# Side-chain replacements in a minibinder against a DUF4879 protein

The target is a DUF4879 domain-containing protein from Sphingomonas, or possibly one domain of it.

Target sequence: MRPFIPFVVLLATAALADTAPPLSGVAIVSVASPQAGAEPIAPRQTETQRRHAPGPVTVTVEEAGIGGARLTMIDGAARTLPSTTRPLCGPQRAAGACRTGESIAGLEITYRLTGVASGQTFTFRDRSASGPGAPIDTAITIR

Starting minibinder: MKIIRYVEVRNKNNELVKVYFEADPNDKPFLIELDVDGEPHYLLIVKKEDGTLKQYYIDGDGEII

Computed backbone of the complex, before any changes:
């Protein structure tokens, strides 16, 4: 039985599986542009304080938990936007590579927006991957 | 009854790697691609029939850690 096929697969799979948290929150945490630099976005802030538009803008969203139905909108119209995603690792939600045995608590997603005019509103919506649930939205009006 | 399934990912050298994991027949896996300092990592999410989620972190070599 020992010199057999599945020993490596069973070892790797059994040792590393963990439970992923359902999506419980989303927040826009940063808006950045070449003209205004990176602006941190406070909880409940609905409009940028700096003038980032017109021009390219990046918007960073943090998710608590794991979503499965991301949607991004500009002025209520769906847009496919290029993005990069970093894991938020462990209970402190530290961005970067997770350590061995550390589970992902959420995601940091940075969207690149082109052609943004002053006064347009970016909206991020997602739903938990773990089952049916209400969507969770966050939005920011970009000056 | 557990079965062995796999997903395919691109490792940090842009090579296809099969990542194997133990699953139930009705499990629904999906991948989230991650950018870790310019290196591709992945989160493999496996949705169980009862709605719970299992996660596997796949590093830049295509290995579960």
């Amino acid at each position: 039985m020992r010199p057999f096929i599945p020993f490596v697969v069973l070892l790797a799979t059994a040792a590393l599986a963990d439970t992923a948290p359902p999506l419980s929150g989303v927040a826009i945490v940063s808006v950045a542009s070449p003209q205004a630099g990176a602006e941190p976005i406070a909880p409940r802030q609905t409009e940028t304080q700096r003038r980032h538009a017109p021009g390219p803008v990046t918007v960073t969203v943090e998710e608590a938990g794991i979503g499965g139905a991301r949607l991004t909108m500009i002025d209520g119209a769906a847009r496919t936007l290029p993005s990069t995603t970093r894991p938020l690792c462990g209970p402190q939600r530290a961005a970067g590579a997770c350590r061995t045995g550390e589970s992902i608590a959420g995601l940091e997603i940075t969207y690149r927006l082109t052609g943004v005019a002053s006064g347009q509103t970016f909206t991020f919506r997602d739903r938990s991957a773990s089952g049916p649930g209400a969507p969770i939205d966050t939005a920011i009006t970009i000056r | 009854m557990k079965i062995i399934r796999y997903v395919e990912v691109r490792n940090k050298n842009n090579e296809l790697v099969k990542v194997y994991f133990e699953a139930d027949p009705n499990d629904k896996p999906f991948l989230i691609e991650l950018d870790v300092d310019g290196e591709p990592h992945y989160l493999l999410i496996v949705k169980k029939e009862d709605g719970t989620l299992k996660q596997y972190y796949i590093d830049g070599d295509g290995e579960i850690i």

All structures and binding effects described here are predicted by computation, not measured.

Step 1. D35E is likely to be neutral for binding, relative to the starting design, which serves as the first template. Binder residue 35, in strand 3, forms a backbone-to-backbone hydrogen bond with target Thr85 as either Asp or Glu. Such a bond need not depend on side-chain length.

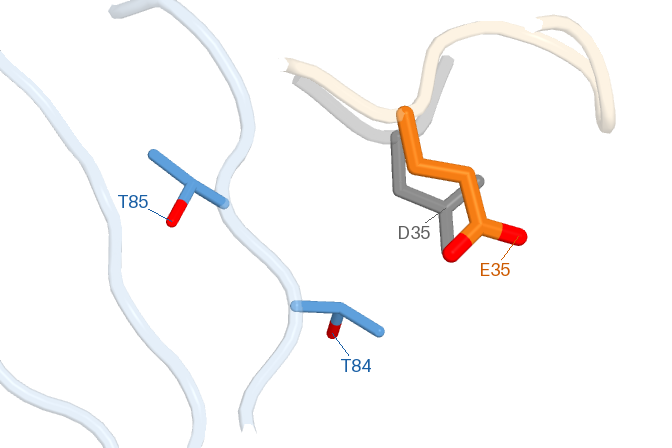
D35E beside target Thr84 and Thr85, with the old side chain gray, the new one orange and target residues blue. Throughout, dashed lines are the polar contacts of just the one model drawn; the text counts only contacts that most of the models share.

Step 2. Together, L34S and Y57L are predicted to weaken binding greatly. In the template, Leu34 lies against target Thr85 and Pro87, and Tyr57 of strand 5 against target Ile104. The variant cannot be placed reliably on the target. Lost nonpolar surface is a plausible cause, but neither replacement can be singled out.

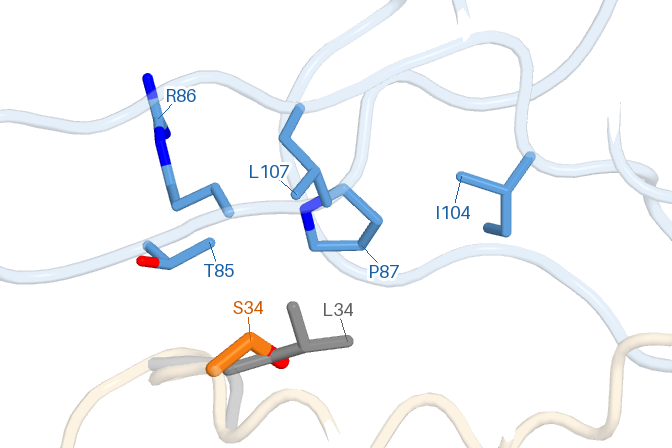
L34S with target Thr85, Pro87 and Ile104.

Step 3. The F21H change seems to hurt predicted binding badly. Phe21, in strand 2, has no stable contact with the target, so the contacts do not explain why the variant lacks a dependable binding mode. The more polar ring may disturb the binder's own fold.

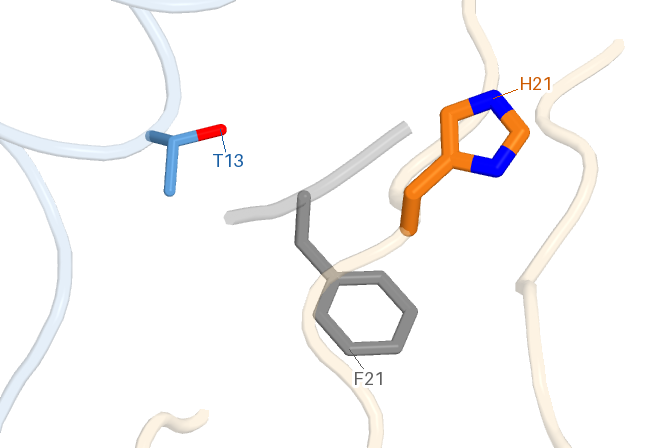
F21H, overlaid on the template's pose, near target Thr13.

Step 4. V36I is likely to benefit binding, and the variant becomes the template. Val36, in strand 3, rests on target Pro87 and Ala97, and isoleucine keeps these contacts while also reaching Gly96. Its extra carbon appears to suit a patch of small, nonpolar residues.

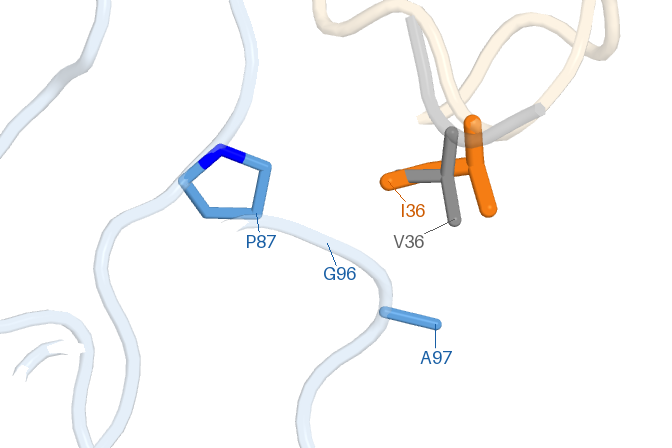
V36I with target Pro87, Gly96 and Ala97.

Step 5. L53W is expected to weaken binding sharply. Like leucine, tryptophan at this strand 5 position forms a backbone hydrogen bond with target Ala20 and touches Ala20, Ala129 and Ser130. However, binder Phe30 loses its contact with target Ala129, which suggests that the bulky ring crowds the site.

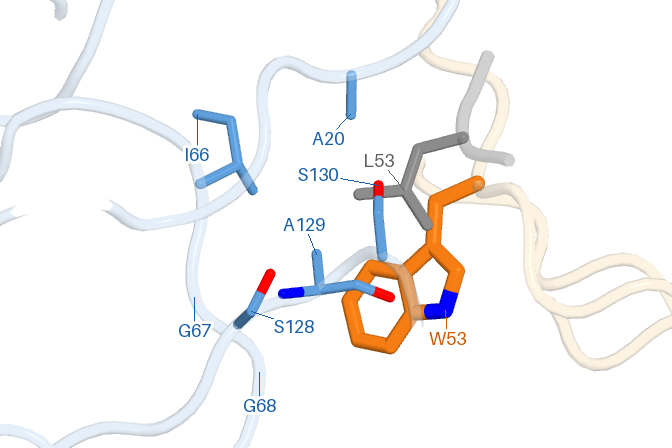
L53W among target Ala20, Ala129 and Ser130.

Step 6. The E33L change seems to do nothing to predicted binding, and the template stands. Either side chain at this strand 3 position only grazes target Thr85, so a hydrophobic one probably finds little to bury itself against.

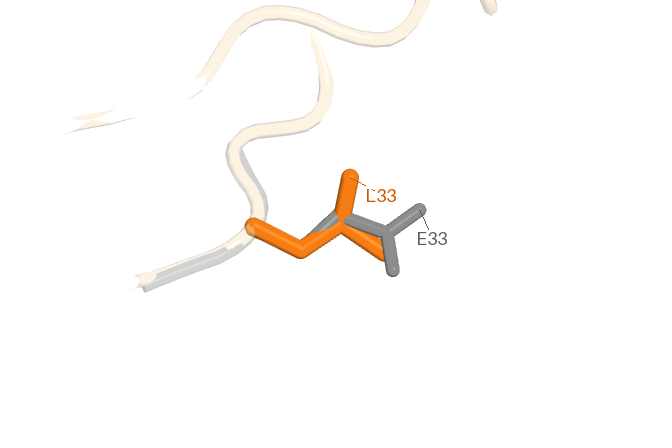
E33L, with no target residue near enough to be drawn.

Step 7. The pair I32K and Y56H is likely to be very detrimental to binding. In the template, Ile32 of strand 3 meets target Leu107, and Tyr56 of strand 5 meets target Ala17. The variant has no trustworthy placement. Both replacements bring more polar groups to nonpolar partners, and either could be responsible.

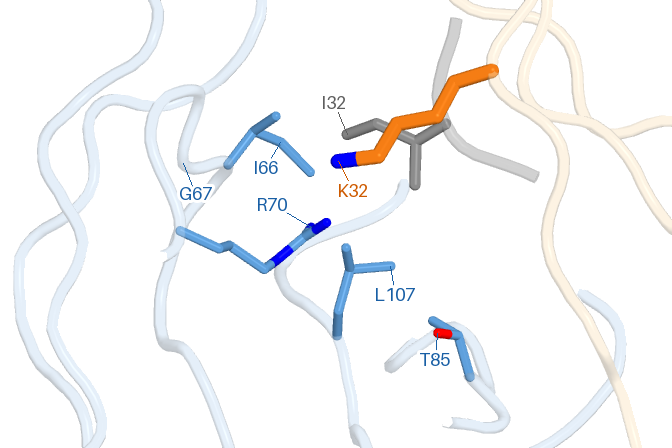
I32K with target Ile66, Arg70 and Leu107.

Step 8. Combining I32L and I36V is predicted to weaken binding severely. The template sets Ile32 against target Leu107 and Ile36 against target Pro87, Gly96 and Ala97, whereas the variant's position is uncertain. Since the starting design engages the target with Val36, suspicion falls mainly on Leu32. Isoleucine's branching close to the backbone, which favors strands, may matter as much as its hydrophobicity.

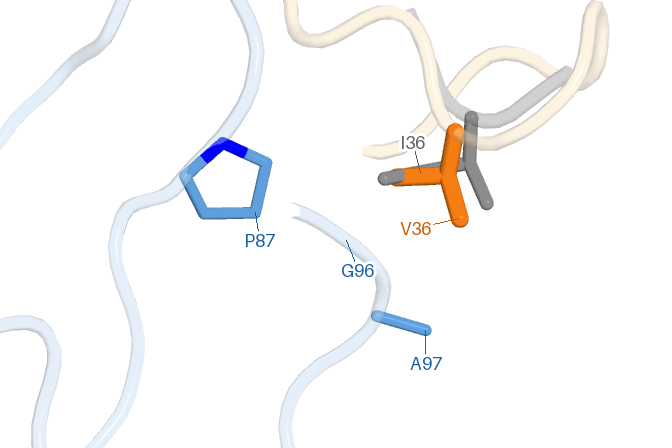
I36V with target Pro87, Gly96 and Ala97.

Step 9. The L53F change seems to hurt modelled binding greatly. Leu53 fits against target Ala20, Ala129 and Ser130, but with phenylalanine no convincing complex emerges. Taken with the tryptophan result, this suggests that the site accommodates leucine better than a rigid aromatic ring.

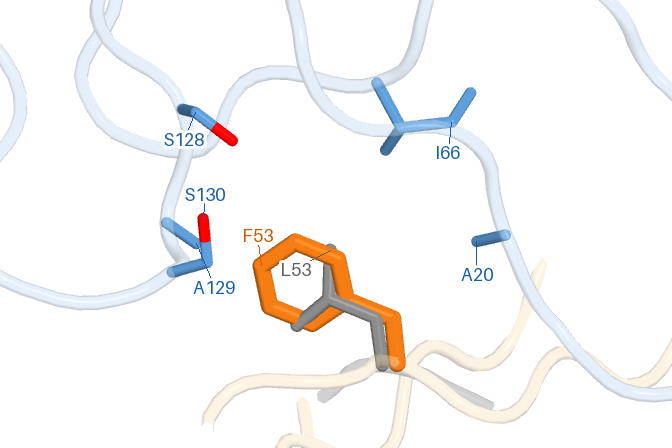
L53F among target Ala20, Ala129 and Ser130.

Step 10. L34I is likely to be detrimental to binding, relative to the template. Both isomers touch target Pro87, but with Ile34 the binder's Ile36 no longer reaches that proline. Moving the branch point may upset the way these neighbors share the ring.

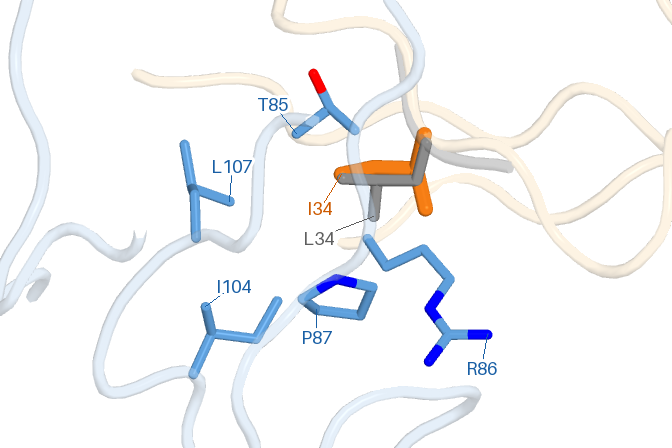
L34I with target Thr85 and Pro87.

Step 11. L43Y is expected to weaken binding markedly. Leu43, in strand 4, sits against target Ile104, and the tyrosine variant finds no reliable pose. There may be too little room here for a larger side chain.

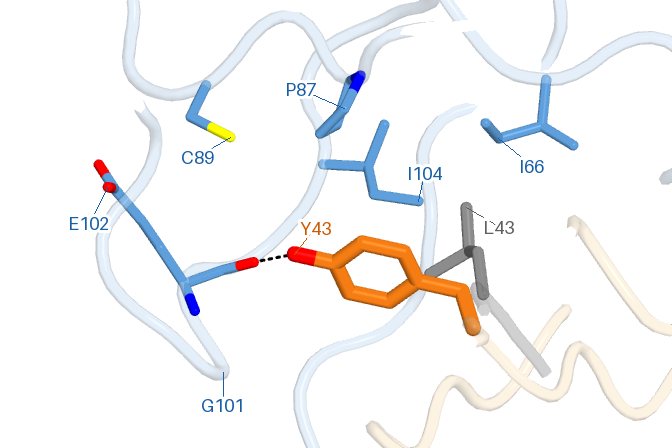
L43Y with target Ile66, Pro87 and Ile104.

Step 12. The joint change of D35E and L43A seems to help predicted binding, and this variant becomes the template. Glu35 keeps the backbone bond to target Thr85, while Ala43 only brushes target Ile104. Elsewhere, binder Lys54 gains a hydrogen bond to target Thr19, and binder Tyr56 reaches target Ala15. Less bulk at position 43 may let strand 5 settle against the target, though this step alone cannot separate the replacements.

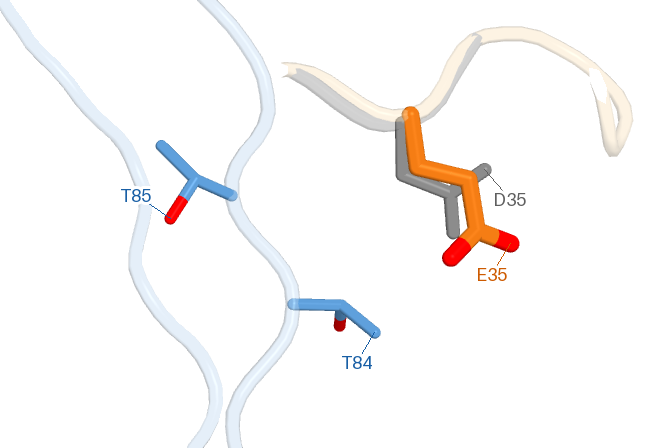
D35E beside target Thr84 and Thr85.

Step 13. I36V is likely to be neutral for binding, and the template keeps Ile36. Valine now covers the same target Pro87, Gly96 and Ala97, although binder Lys54 loses its bond to target Thr19. Isoleucine's earlier advantage apparently depends on the surrounding residues.

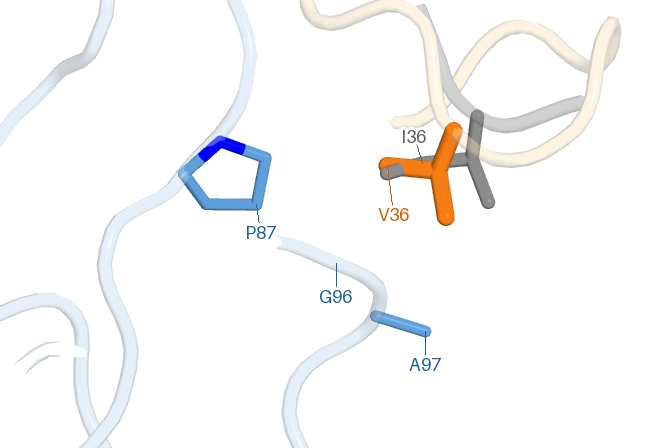
I36V with target Pro87, Gly96 and Ala97.

Step 14. I65Q is predicted to weaken binding. Ile65, at the binder's C-terminus, lightly touches target Cys98, whereas glutamine holds no lasting contact. Binder Gln55 also loses its hydrogen bond to the backbone of target Thr19. Even a marginal nonpolar contact may help steady the interface.

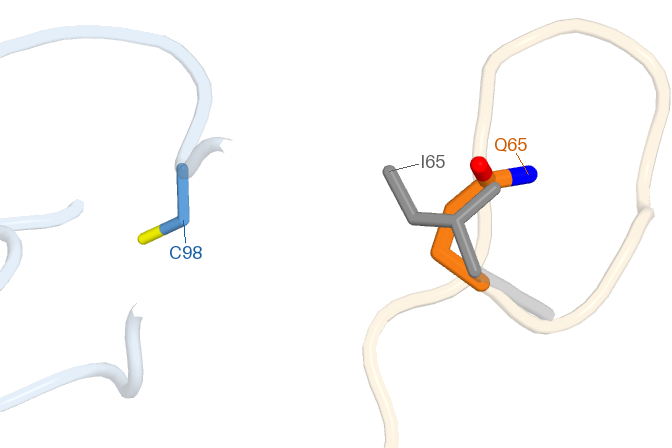
I65Q near target Cys98.

Step 15. The E35D change seems to help modelled binding, and the variant becomes the template. The backbone bond to target Thr85 persists, while binder Leu34 loses touch with Thr85 and binder Lys54 loses its bond to target Thr19, so the contacts do not explain the gain. This design differs from that of step 4 only by L43A, which isolates alanine as favorable.

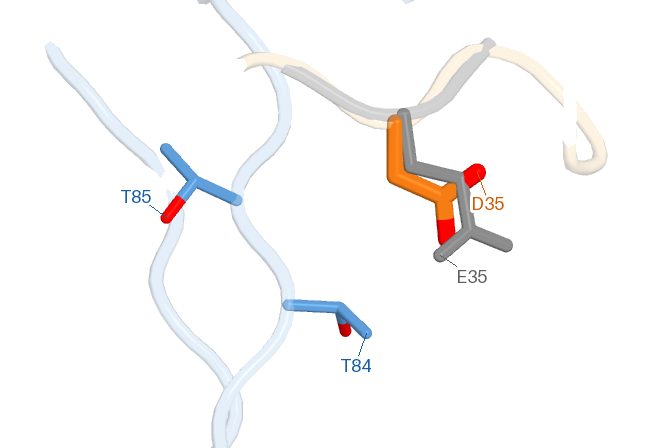
E35D beside target Thr84 and Thr85.

Step 16. L34R is likely to be highly detrimental to binding. Leu34 leans on target Pro87, and with arginine the binder has no well-defined placement. A long, charged side chain is probably a poor partner for the proline ring, at a site where even isoleucine falls short of leucine.

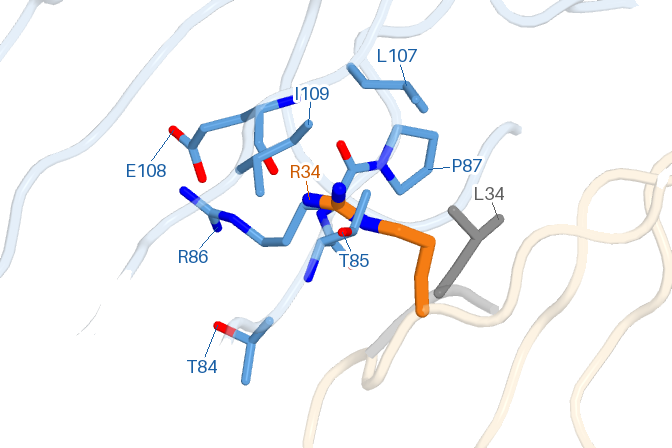
L34R, overlaid on the template's pose, with target Thr85, Arg86 and Pro87.

Step 17. D35T with K47R is expected to weaken binding greatly. Thr35 retains the backbone bond to target Thr85. In strand 4, Lys47 donates a hydrogen bond to the backbone of target Ala129, while Arg47 instead rests against Ser130. Binder Leu34 and Lys54 regain target Thr85 and Thr19, respectively, but binder Gln55 loses its bond to the Thr19 backbone. The lost bonds to the target's backbone may outweigh the gains, although neither replacement is tested alone.

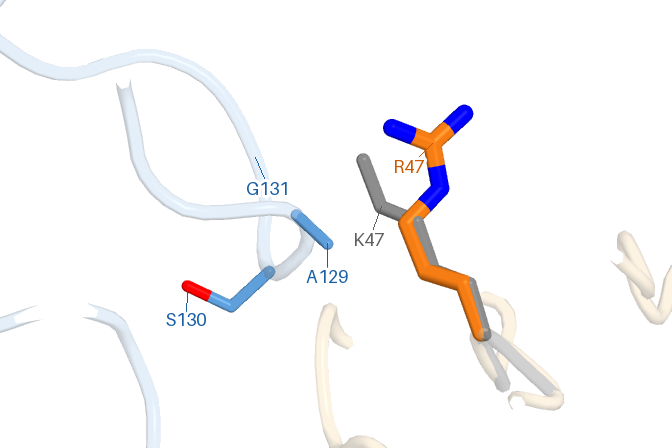
K47R with target Ala129, Ser130 and Gly131.

Step 18. The combined K47S and Q55H change seems to hurt predicted binding badly. In the template, Lys47 bonds to the backbone of target Ala129. Gln55, in strand 5, pairs its backbone with target Asp18, bonds to the backbones of Thr19 and Ile104, and also touches Ala20 and Ser103. The variant cannot be positioned with confidence. Serine is probably too short, and histidine may not reproduce the amide's geometry, but their effects cannot be separated.

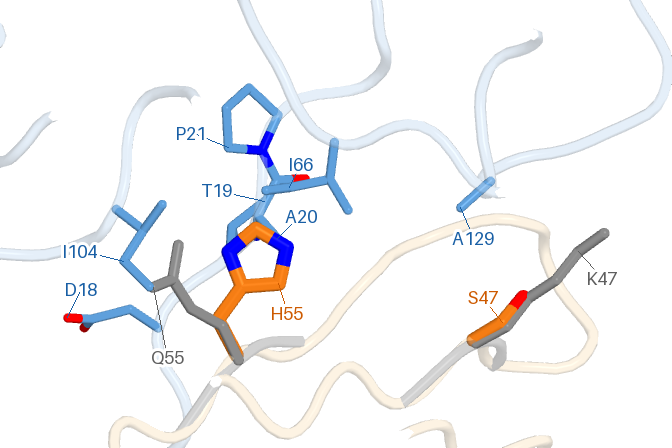
Q55H and K47S, overlaid on the template's pose, with target Asp18, Thr19, Ile104 and Ala129.

The best design is the template from step 15, which carries V36I and L43A. It is predicted to bind far better than the starting design, with a confidently modelled interface.

Final sequence: MKIIRYVEVRNKNNELVKVYFEADPNDKPFLIELDIDGEPHYALIVKKEDGTLKQYYIDGDGEII

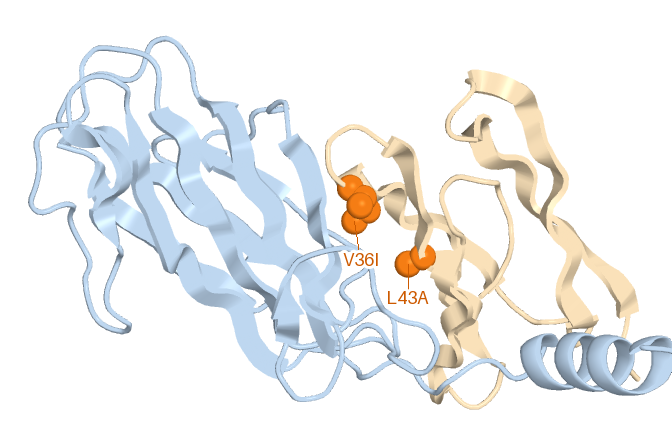
The final complex, with the target pale blue, the binder pale orange and side chains that differ from the start as orange spheres.

Against this target, the predictions favor a sheet that combines backbone pairing with closely fitted nonpolar side chains. In strand 3, binder Asp35 pairs with target Thr85, and binder Phe30, Ile32 and Leu34 meet target Ala129, Leu107 and Pro87, respectively. Position 36 suits isoleucine against target Pro87, Gly96 and Ala97, with valine comparable once Ala43 is present. Strand 4 does best with a small residue at 43, while its Ile45 meets target Ile66 and its Lys47 bonds to the backbone of target Ala129.

In strand 5, the favored designs keep Leu53 and Gln55, which pair with the backbones of target Ala20 and Asp18, the glutamine also bridging to Thr19 and Ile104. Binder Lys54 and Tyr56 cover target Ala17, and binder Tyr57 covers target Cys98 and Ile104. The predictions disfavor aromatic bulk at binder positions 43 and 53, departures from leucine at 34, and polar replacements for Phe21 or Ile65. They also suggest leaving Ile32, Lys47 and Gln55 in place, although that evidence comes from paired replacements.